# Antibody mutations against a uroporphyrinogen III synthase domain protein

A glutamate on a β-strand, met by hydrogen bonds from the antibody's light chain, marked the site on this target, a tetrapyrrole biosynthesis uroporphyrinogen III synthase domain-containing protein. All structures and binding changes were computed, and none was measured in the laboratory.

Target: MKRILWLSQHRPLSRQIAELRWIFGEVEVLQDVNPFSSAEDIVQRVRDGGYDETVVVAPLSVIAKLCELGLRPLWAEMEQVVRRGEADVAARGRFYRFVKFRRIKAVRLEFEELG

Starting antibody Fv: VH: EVKLEESGGGLVQPGGSMKLSCAASGFDIDDHRMDWVRQSPEKGLEWVAEIRGKDSFRAIHYAESVKGRFTVSRDDSKSSVYLQMNSLRAEDTGIYYCSGDNFQYWGQGTLVTVSA VL: QVVLTQSPGIMSASPGEKVTITCSASSSVDSIYWFQQKPGTSPKLWIYSTDLLLSGVPARFRGSGSGTSYSLTISRMEAEDAATYYCQQYGSTPTTFGGGTKLEIK

Predicted structure:
């Protein structure tokens, strides 16, 4: 049984709840719509709230820091679709469909020197 | 079948030390929160300590009544959780349960008696 | 920390009687969990996330509530329901339990 922090302004879709139940069995999904100021803010919420998993919508830099701090957040993969009838969510005149959850284990950059 | 089995309890004098063990089978504890909970007639169920899974920083928290005296640890390769208890007091007397997966699984408990 | 106060501390009910046990939190919580314990056995998770029954828990049990006020209800008491019931929260650190309600059969 998992207690899952849903750190997003968007409510979890029924399909997303069903996917989490498929992955983890019994789940409790708790939405937190409050803005976060940093990765450390998110970490504090996870520690204080007793969450086992965190679904996050955040900039790549925040996700990278979360992974460095050891969180390994869940990310909802979305794909753009053409028709409203195919979509789970509409935003800014575009339609999106939920694909699946992924765990982000790390964010790595590889560099090549110029010159 | 999930099974949690506590061991290491017994009689100890005030100020003494004792280490409890919890062995898990049928359950991969690596990704799961594990807890110690004790029970006495005077206080009922009292949470003692938690140790979080790897996806929650392996964070550790203690009840205020045991902070500084008790240390929880885990060895995921042995599917085991431990509770080191130091500076024991009479009020630490009780049955100590190991609990897993957000209190879904419980062992049968091990009795700790702190008496002069 | 969140203090959970259970009421009543002890009660008796006849077979078929409706039973209600309450759990009051000192500050708002997002969920309450209920445990059943019979003498000589470990606590068993009975109701999780306020109102969801564990597999094998009889349908006569119901959990409800929000904020600071929660309850466990048995629609018709049966002899096997005699036990001590504890409420719990672990959504706010530290984890805390209620003092328990001992439910006896008349």
């Amino acid at each position: 049984m998992k207690r899952i922090l849903w750190l997003s302004q968007h409510r979890p879709l029924s399909r997303q709840i069903a996917e989490l139940r498929w992955i983890f069995g019994e789940v409790e999904v708790l939405q937190d719509v409050n803005p976060f100021s940093s990765a450390e803010d998110i970490v504090q919420r996870v520690r204080d709230g007793g969450y086992d998993e965190t679904v996050v919508v955040a900039p790549l830099s925040v996700i990278a820091k979360l992974c460095e701090l050891g969180l390994r957040p869940l990310w909802a993969e979305m794909e753009q679709v053409v028709r409203r009838g195919e979509a789970d969510v509409a935003a800014r005149g575009r339609f999106y469909r939920f694909v699946k959850f992924r765990r982000i284990k790390a964010v790595r950059l590889e560099f090549e020197e110029l010159g | 079948e999930v099974k949690l089995e506590e061991s290491g309890g017994g009689l100890v004098q005030p100020g003494g030390s004792m280490k409890l063990s919890c062995a898990a089978s049928g359950f991969d504890i690596d990704d799961h929160r594990m807890d110690w909970v004790r029970q006495s007639p005077e206080k009922g169920l009292e949470w003692v300590a938690e140790i979080r899974g790897k996806d929650s920083f392996r964070a550790i928290h203690y009840a205020e009544s045991v902070k500084g005296r008790f240390t929880v640890s885990r060895d995921d390769s042995k599917s085991s959780v431990y509770l080191q208890m130091n500076s024991l007091r009479a009020e630490d007397t009780g049955i100590y349960y190991c609990s897993g997966d957000n209190f879904q699984y419980w062992g049968q408990g091990t009795l700790v008696t702190v008496s002069a | 920390q969140v203090v959970l106060t259970q009421s009543p501390g002890i009660m008796s009910a006849s077979p078929g009687e409706k039973v209600t046990i309450t759990c009051s939190a000192s500050s708002s919580v997002d969920s309450i969990y209920w445990f059943q314990q019979k003498p000589g056995t470990s606590p068993k998770l009975w109701i999780y996330s306020t109102d969801l029954l564990l597999s094998g828990v009889p349908a006569r049990f119901r959990g409800s509530g929000s904020g600071t006020s929660y309850s466990l209800t048995i629609s018709r008491m049966e002899a096997e329901d005699a036990a001590t019931y504890y409420c719990q929260q672990y959504g706010s650190t530290p984890t805390t339990f209620g003092g328990g309600t001992k439910l006896e059969i008349k």

Residues were numbered sequentially along each chain, and each step was made on the running best.

## Step 1: heavy Arg52→Tyr + light Asp30→Trp + light Ser31→Tyr

Heavy Arg52 hydrogen-bonded to the backbone of target Val46 and Arg47. In CDR-L1, Asp30 formed a salt bridge with target Arg3, and Ser31 hydrogen-bonded to target Glu28. Our model estimated that the mutations diminished binding. No reliable pose emerged, possibly because bulky rings displaced these polar contacts.

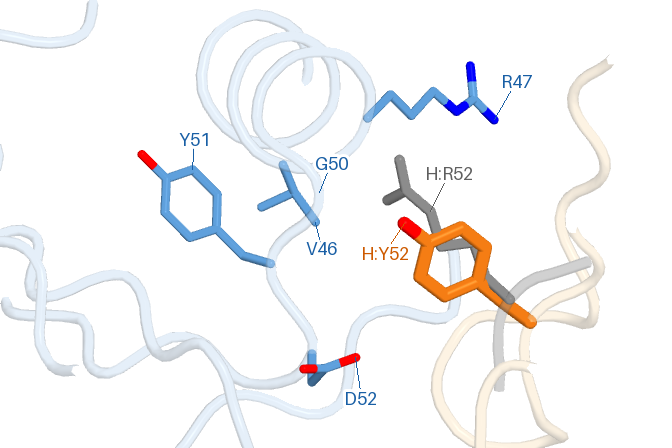
Heavy Arg52→Tyr is overlaid on the earlier pose near target Val46 and Arg47, with the old side chain gray, the new one orange and target residues blue. The close-ups each come from a single predicted structure, whose polar contacts are dashed; only those that persist from model to model count as bonds in the text.

## Step 2: heavy Asp55→Gly + heavy Ser56→Leu + light Tyr33→Glu

In CDR-H2, Asp55 paired with target Arg72 and Arg103, and Ser56 bonded to the backbone of target Tyr51 and Asp52. Light Tyr33 hydrogen-bonded to target Glu28. Scoring suggested poorer binding. The pose was uncertain, but losing salt bridges and placing an acid beside Glu28 were plausible costs.

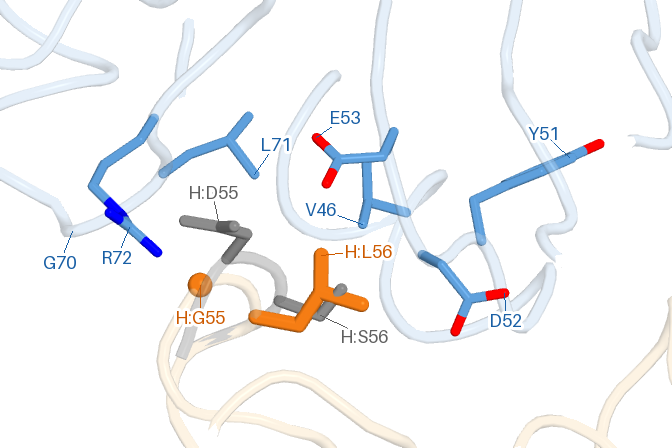
Heavy Asp55→Gly + Ser56→Leu are shown with target Tyr51, Asp52 and Arg72.

## Step 3: heavy Phe57→Gly + heavy Asn102→His + light Ser31→Ala

Heavy Phe57 lay against target Val43, Val46 and Leu69 through Leu71. Heavy Asn102 hydrogen-bonded to target Met1 and Asp52, and light Ser31 to target Glu28. This binder was predicted to stick less well than the running best. It had no dependable pose, perhaps because glycine left the hydrophobic patch bare and alanine lacked serine's hydroxyl.

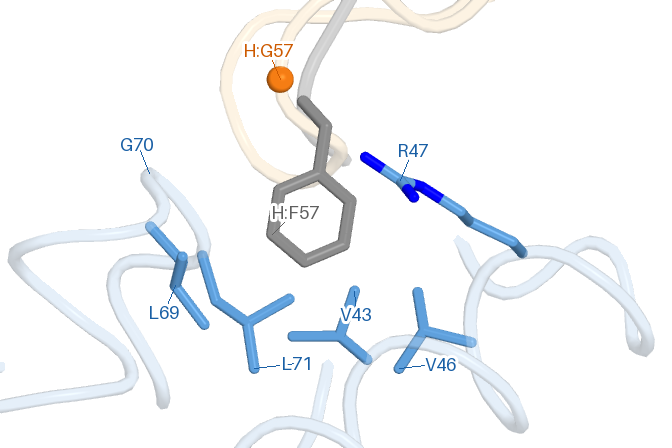
Heavy Phe57→Gly is overlaid on the earlier pose beside target Val43, Val46 and Leu71.

## Step 4: light Asp30→Leu + light Thr95→Arg

Light Asp30 paired with target Arg3 and touched target Leu30, while Thr95 in CDR-L3 made no steady contact. The variant was predicted to bind far more tightly and became the running best.

Light Leu30 packed against target Leu30 and Gln31, and light Arg95 reached the backbone of target Asp48. The pose shifted, and heavy Arg52 traded its bonds to target Val46 and Arg47 for one to Gly50 and a salt bridge with Asp52. Nonpolar packing and arginine's long reach probably outweighed the lost Arg3 salt bridge.

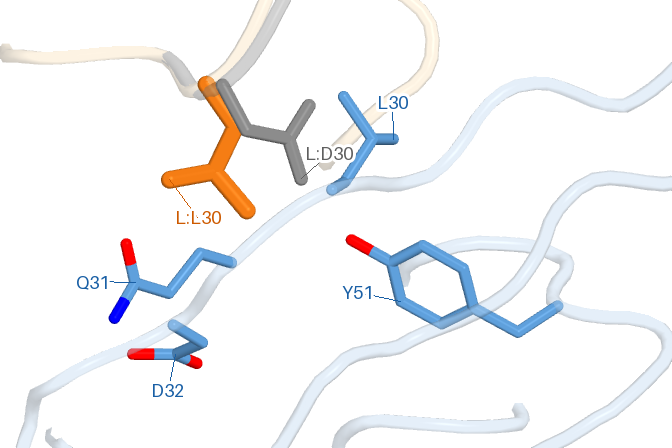
Light Asp30→Leu is shown near target Leu30 and Gln31, with the old binder overlaid on the new pose.

## Step 5: heavy Gly53→Tyr + heavy Asn102→His + light Thr93→Leu

Heavy Gly53 had no steady partner, Asn102 in CDR-H3 now rested on target Met1 and Arg3, and light Thr93 grazed target Asp48. Our model estimated that the mutations boosted binding, and they were carried forward. Heavy Tyr53 brushed target Lys2 and Asp52, heavy His102 kept asparagine's partners, and light Leu93 packed on Asp48. The larger side chains may have filled gaps.

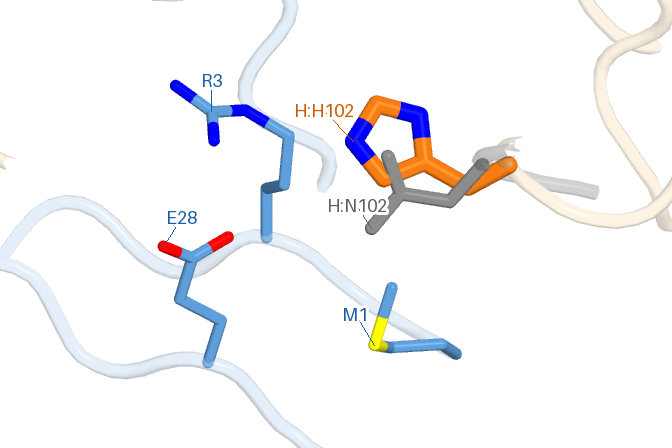
Heavy Asn102→His is shown with target Met1, Arg3 and Glu28.

## Step 6: heavy Tyr53→Thr + light Ser49→Asp + light Gly91→Val

Heavy Tyr53 and light Gly91 touched the target only lightly, whereas Ser49 in CDR-L2 hydrogen-bonded to target Glu28. Scoring suggested much poorer binding. No credible pose was found. Aspartate may have repelled Glu28, and valine may have crowded the space glycine left open.

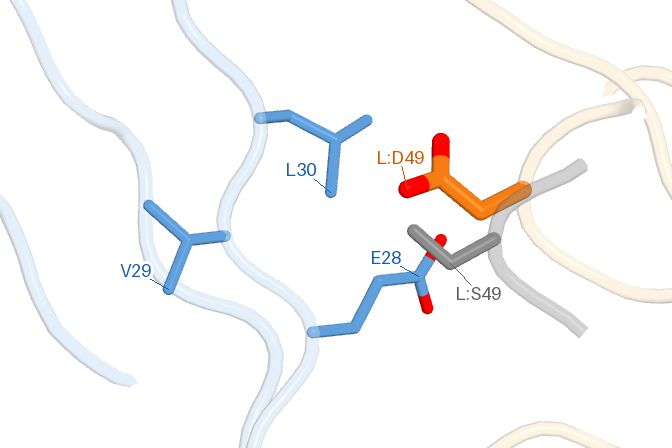
Light Ser49→Asp is shown beside target Glu28, Val29 and Leu30.

## Step 7: light Tyr33→Arg + light Leu93→Gln

Light Tyr33 hydrogen-bonded to target Arg3 and Glu28, and light Leu93 rested on target Asp48. This binder was expected to stick about as well as the running best, which was retained. Light Arg33 formed a salt bridge with Glu28 but approached the like charge of Arg3, effects that may have cancelled. Light Gln93 bonded to the backbone of target Arg47.

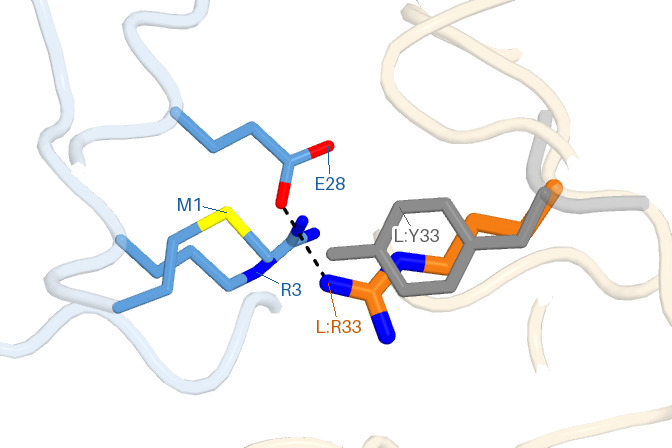
Light Tyr33→Arg is shown with target Met1, Arg3 and Glu28.

## Step 8: heavy Phe57→Glu + light Ser31→Lys

Heavy Phe57 covered target Val43 and Gly70, and light Ser31 bonded to target Glu28. The variant was predicted to bind far less tightly. Its pose was unresolved. Glutamate probably suited the nonpolar patch poorly, and lysine may have been too long to replace serine.

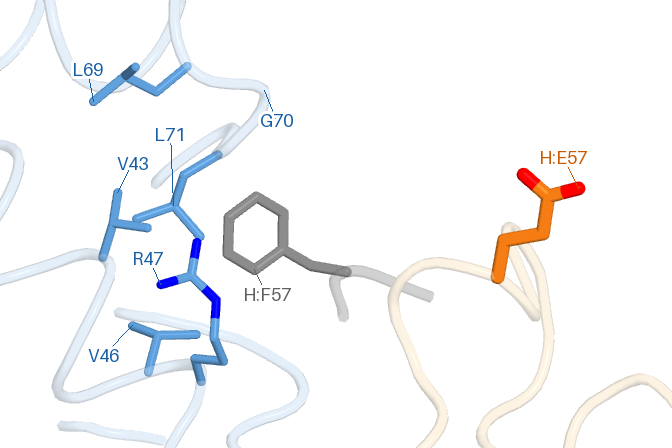
Heavy Phe57→Glu is overlaid on the earlier pose near target Val43 and Gly70.

## Step 9: light Tyr48→Phe + light Tyr90→Asn

Tyr48 in the light framework touched target Met1 and hydrogen-bonded to target Glu26, while light Tyr90 lay against target Arg3. Our model estimated that binding was essentially unchanged, and the mutations were not kept. Light Phe48 packed on Met1, Glu26 and target Glu28, and light Asn90 held Arg3 through packing and a backbone hydrogen bond. Neither tyrosine hydroxyl appeared essential.

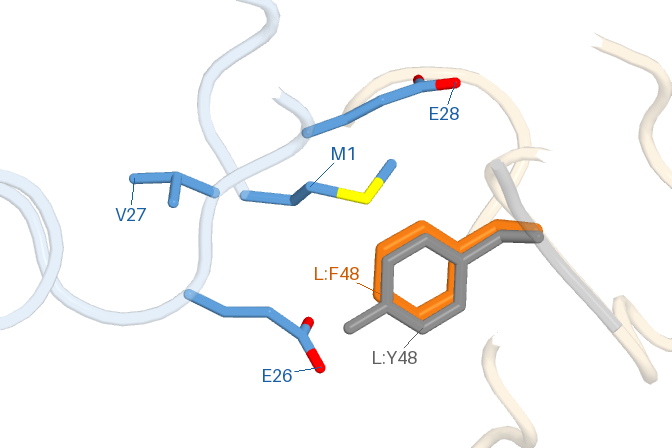
Light Tyr48→Phe is shown with target Met1, Glu26 and Glu28.

## Step 10: heavy Phe57→Thr + light Leu30→Tyr

Heavy Phe57 contacted target Val43 and Gly70, and light Leu30 met target Leu30. Scoring suggested much poorer binding. The variant could not be placed reliably. Threonine may have been too small for its patch, and tyrosine too large for its own.

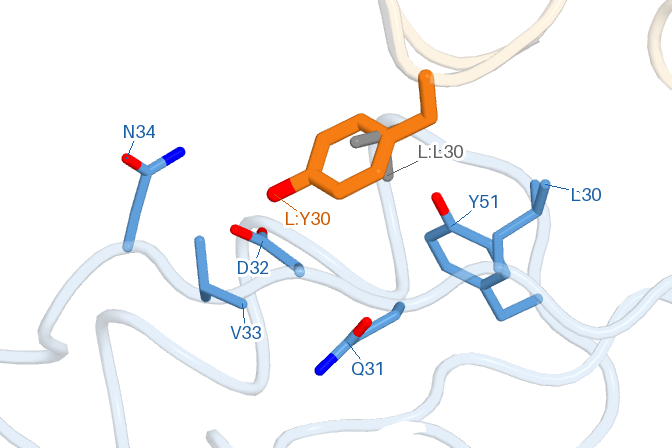
Light Leu30→Tyr is overlaid on the earlier pose near target Leu30, Gln31 and Asp32.

## Step 11: heavy Ser56→Phe + light Tyr90→Leu

Heavy Ser56 no longer made steady contact, and light Tyr90 packed on target Arg3. This binder was predicted to stick better and became the running best. Heavy Phe56 lay against target Asp52, which heavy His102 now also packed on and hydrogen-bonded, while light Leu90 kept the Arg3 contact. Closer packing around Asp52 may have outweighed the loss of its salt bridge with heavy Arg33.

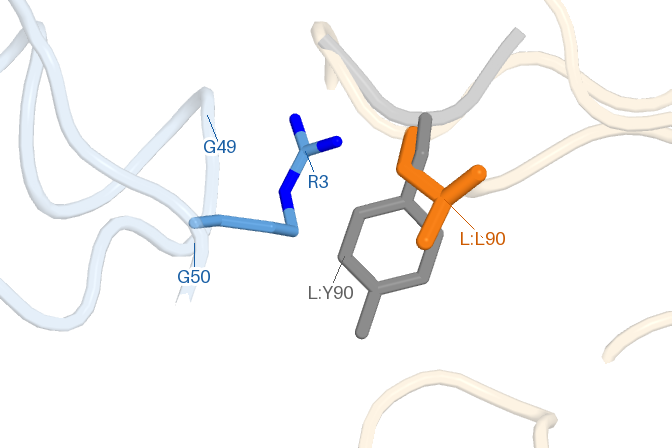
Light Tyr90→Leu is shown with target Arg3, Gly49 and Gly50.

## Step 12: heavy Asp55→Ser + light Leu90→Arg + light Leu93→Asn

Heavy Asp55 had no steady partner by this point, while light Leu90 and Leu93 rested on target Arg3 and Asp48, respectively. The variant was computed to bind far less tightly. No trustworthy pose resulted, and repulsion between light Arg90 and target Arg3 was one possible cause.

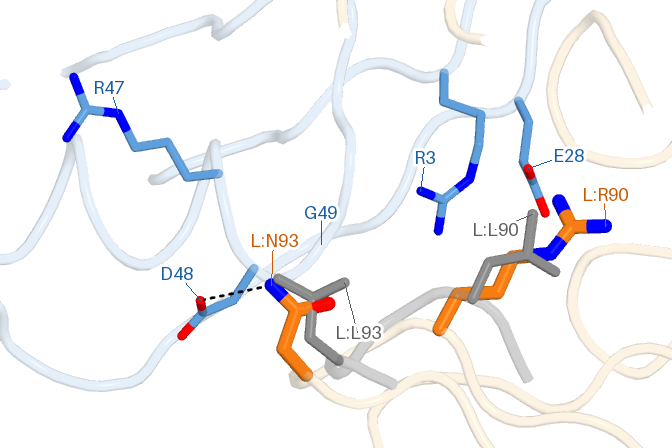
Light Leu90→Arg + Leu93→Asn are shown with target Arg3, Arg47 and Asp48.

## Step 13: light Ser31→Arg + light Leu93→Tyr

Light Ser31 hydrogen-bonded to target Glu28, and light Leu93 touched target Asp48 at the end of a helix. Our model estimated that the mutations greatly diminished binding. The pose was uncertain. Either larger side chain may have crowded the interface, despite arginine's complementary charge.

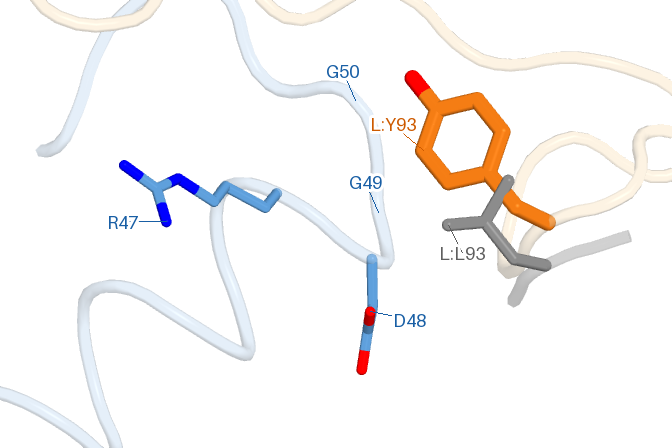
Light Leu93→Tyr is shown with target Arg47, Asp48 and Gly49.

## Step 14: light Leu30→Ala + light Leu90→Met

Light Leu30 and Leu90 packed on target Leu30 and Arg3, respectively. Scoring suggested poorer binding. Both replacements kept those partners, although heavy Arg52 lost its packing on target Gly50. Alanine probably buried less surface, but the contacts did not settle the cause.

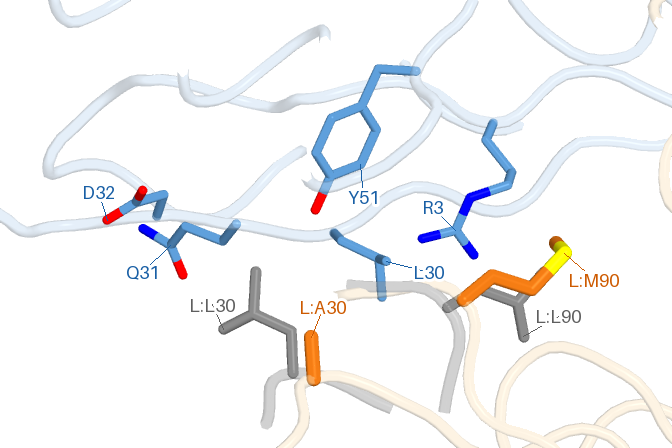
Light Leu30→Ala + Leu90→Met are shown with target Arg3 and Leu30.

## Step 15: light Leu30→Pro + light Ser31→Lys

These neighboring light residues contacted target Leu30 and Glu28, respectively. This binder was predicted to stick far less well. Both new side chains lay on target Leu30, so lysine neither kept the Glu28 hydrogen bond nor formed a salt bridge. That loss, with heavy Phe56 leaving target Asp52, probably contributed.

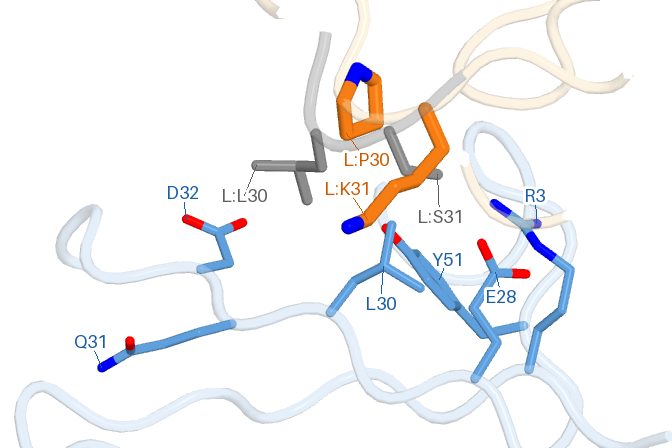
Light Leu30→Pro + Ser31→Lys are shown with target Glu28 and Leu30.

## Step 16: light Leu30→Ser + light Arg95→Ala

Light Leu30 packed on target Leu30, and light Arg95 bonded to the backbone of target Asp48. The variant was predicted to bind far less tightly. Serine still touched target Leu30, but alanine made no steady contact. Reduced nonpolar packing and the missing hydrogen bond were both likely costs.

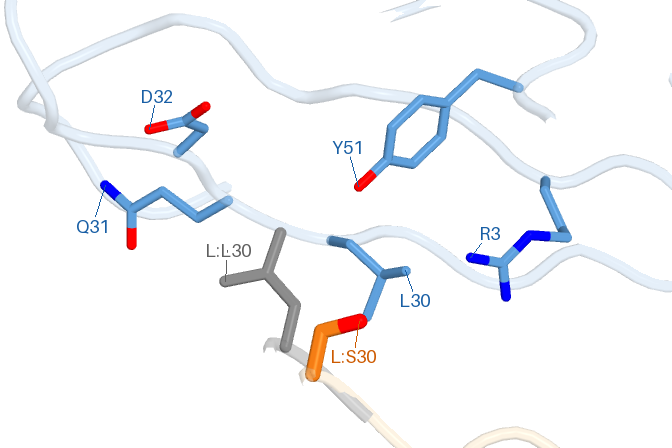
Light Leu30→Ser is shown with target Leu30, Gln31 and Tyr51.

## Final design

The step 11 design was the overall best, with a confidently modelled interface and far better predicted binding than the start. It carried heavy Gly53→Tyr + Ser56→Phe + Asn102→His and light Asp30→Leu + Tyr90→Leu + Thr93→Leu + Thr95→Arg.

Final sequence: VH: EVKLEESGGGLVQPGGSMKLSCAASGFDIDDHRMDWVRQSPEKGLEWVAEIRYKDFFRAIHYAESVKGRFTVSRDDSKSSVYLQMNSLRAEDTGIYYCSGDHFQYWGQGTLVTVSA VL: QVVLTQSPGIMSASPGEKVTITCSASSSVLSIYWFQQKPGTSPKLWIYSTDLLLSGVPARFRGSGSGTSYSLTISRMEAEDAATYYCQQLGSLPRTFGGGTKLEIK

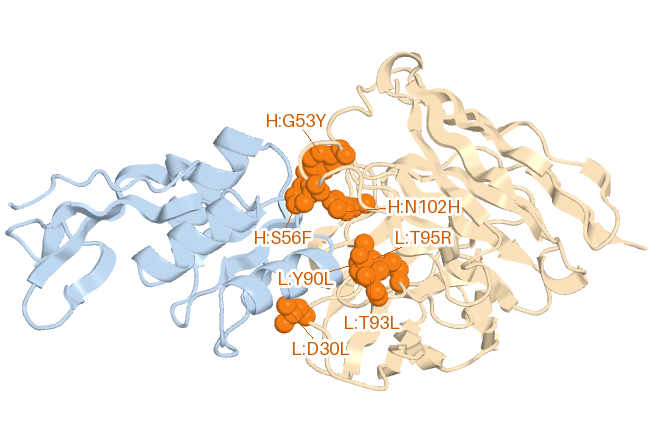
The final complex is shown with the target pale blue, the binder pale orange and the mutated side chains as orange spheres.

## What the target wants from a binder

No mutation was tested alone, so these preferences were inferred from combinations. The predictions favored hydrogen-bond donors around target Glu28, namely serines at light 31 and 49 and tyrosine, or possibly arginine, at light 33. They favored leucine at light 30 against target Leu30, and arginine at light 95 with leucine at light 93 against target Asp48.

Target Asp52 was best served by heavy Arg52 together with rings at heavy 53, 56 and 102. Heavy Phe57 suited the patch around target Gly70, and leucine at light 90 suited target Arg3.

The predictions disfavored variants that replaced light Ser31 or heavy Phe57, put acids beside target Glu28, placed arginine at light 90, or substituted either smaller side chains or aromatic rings for light Leu30.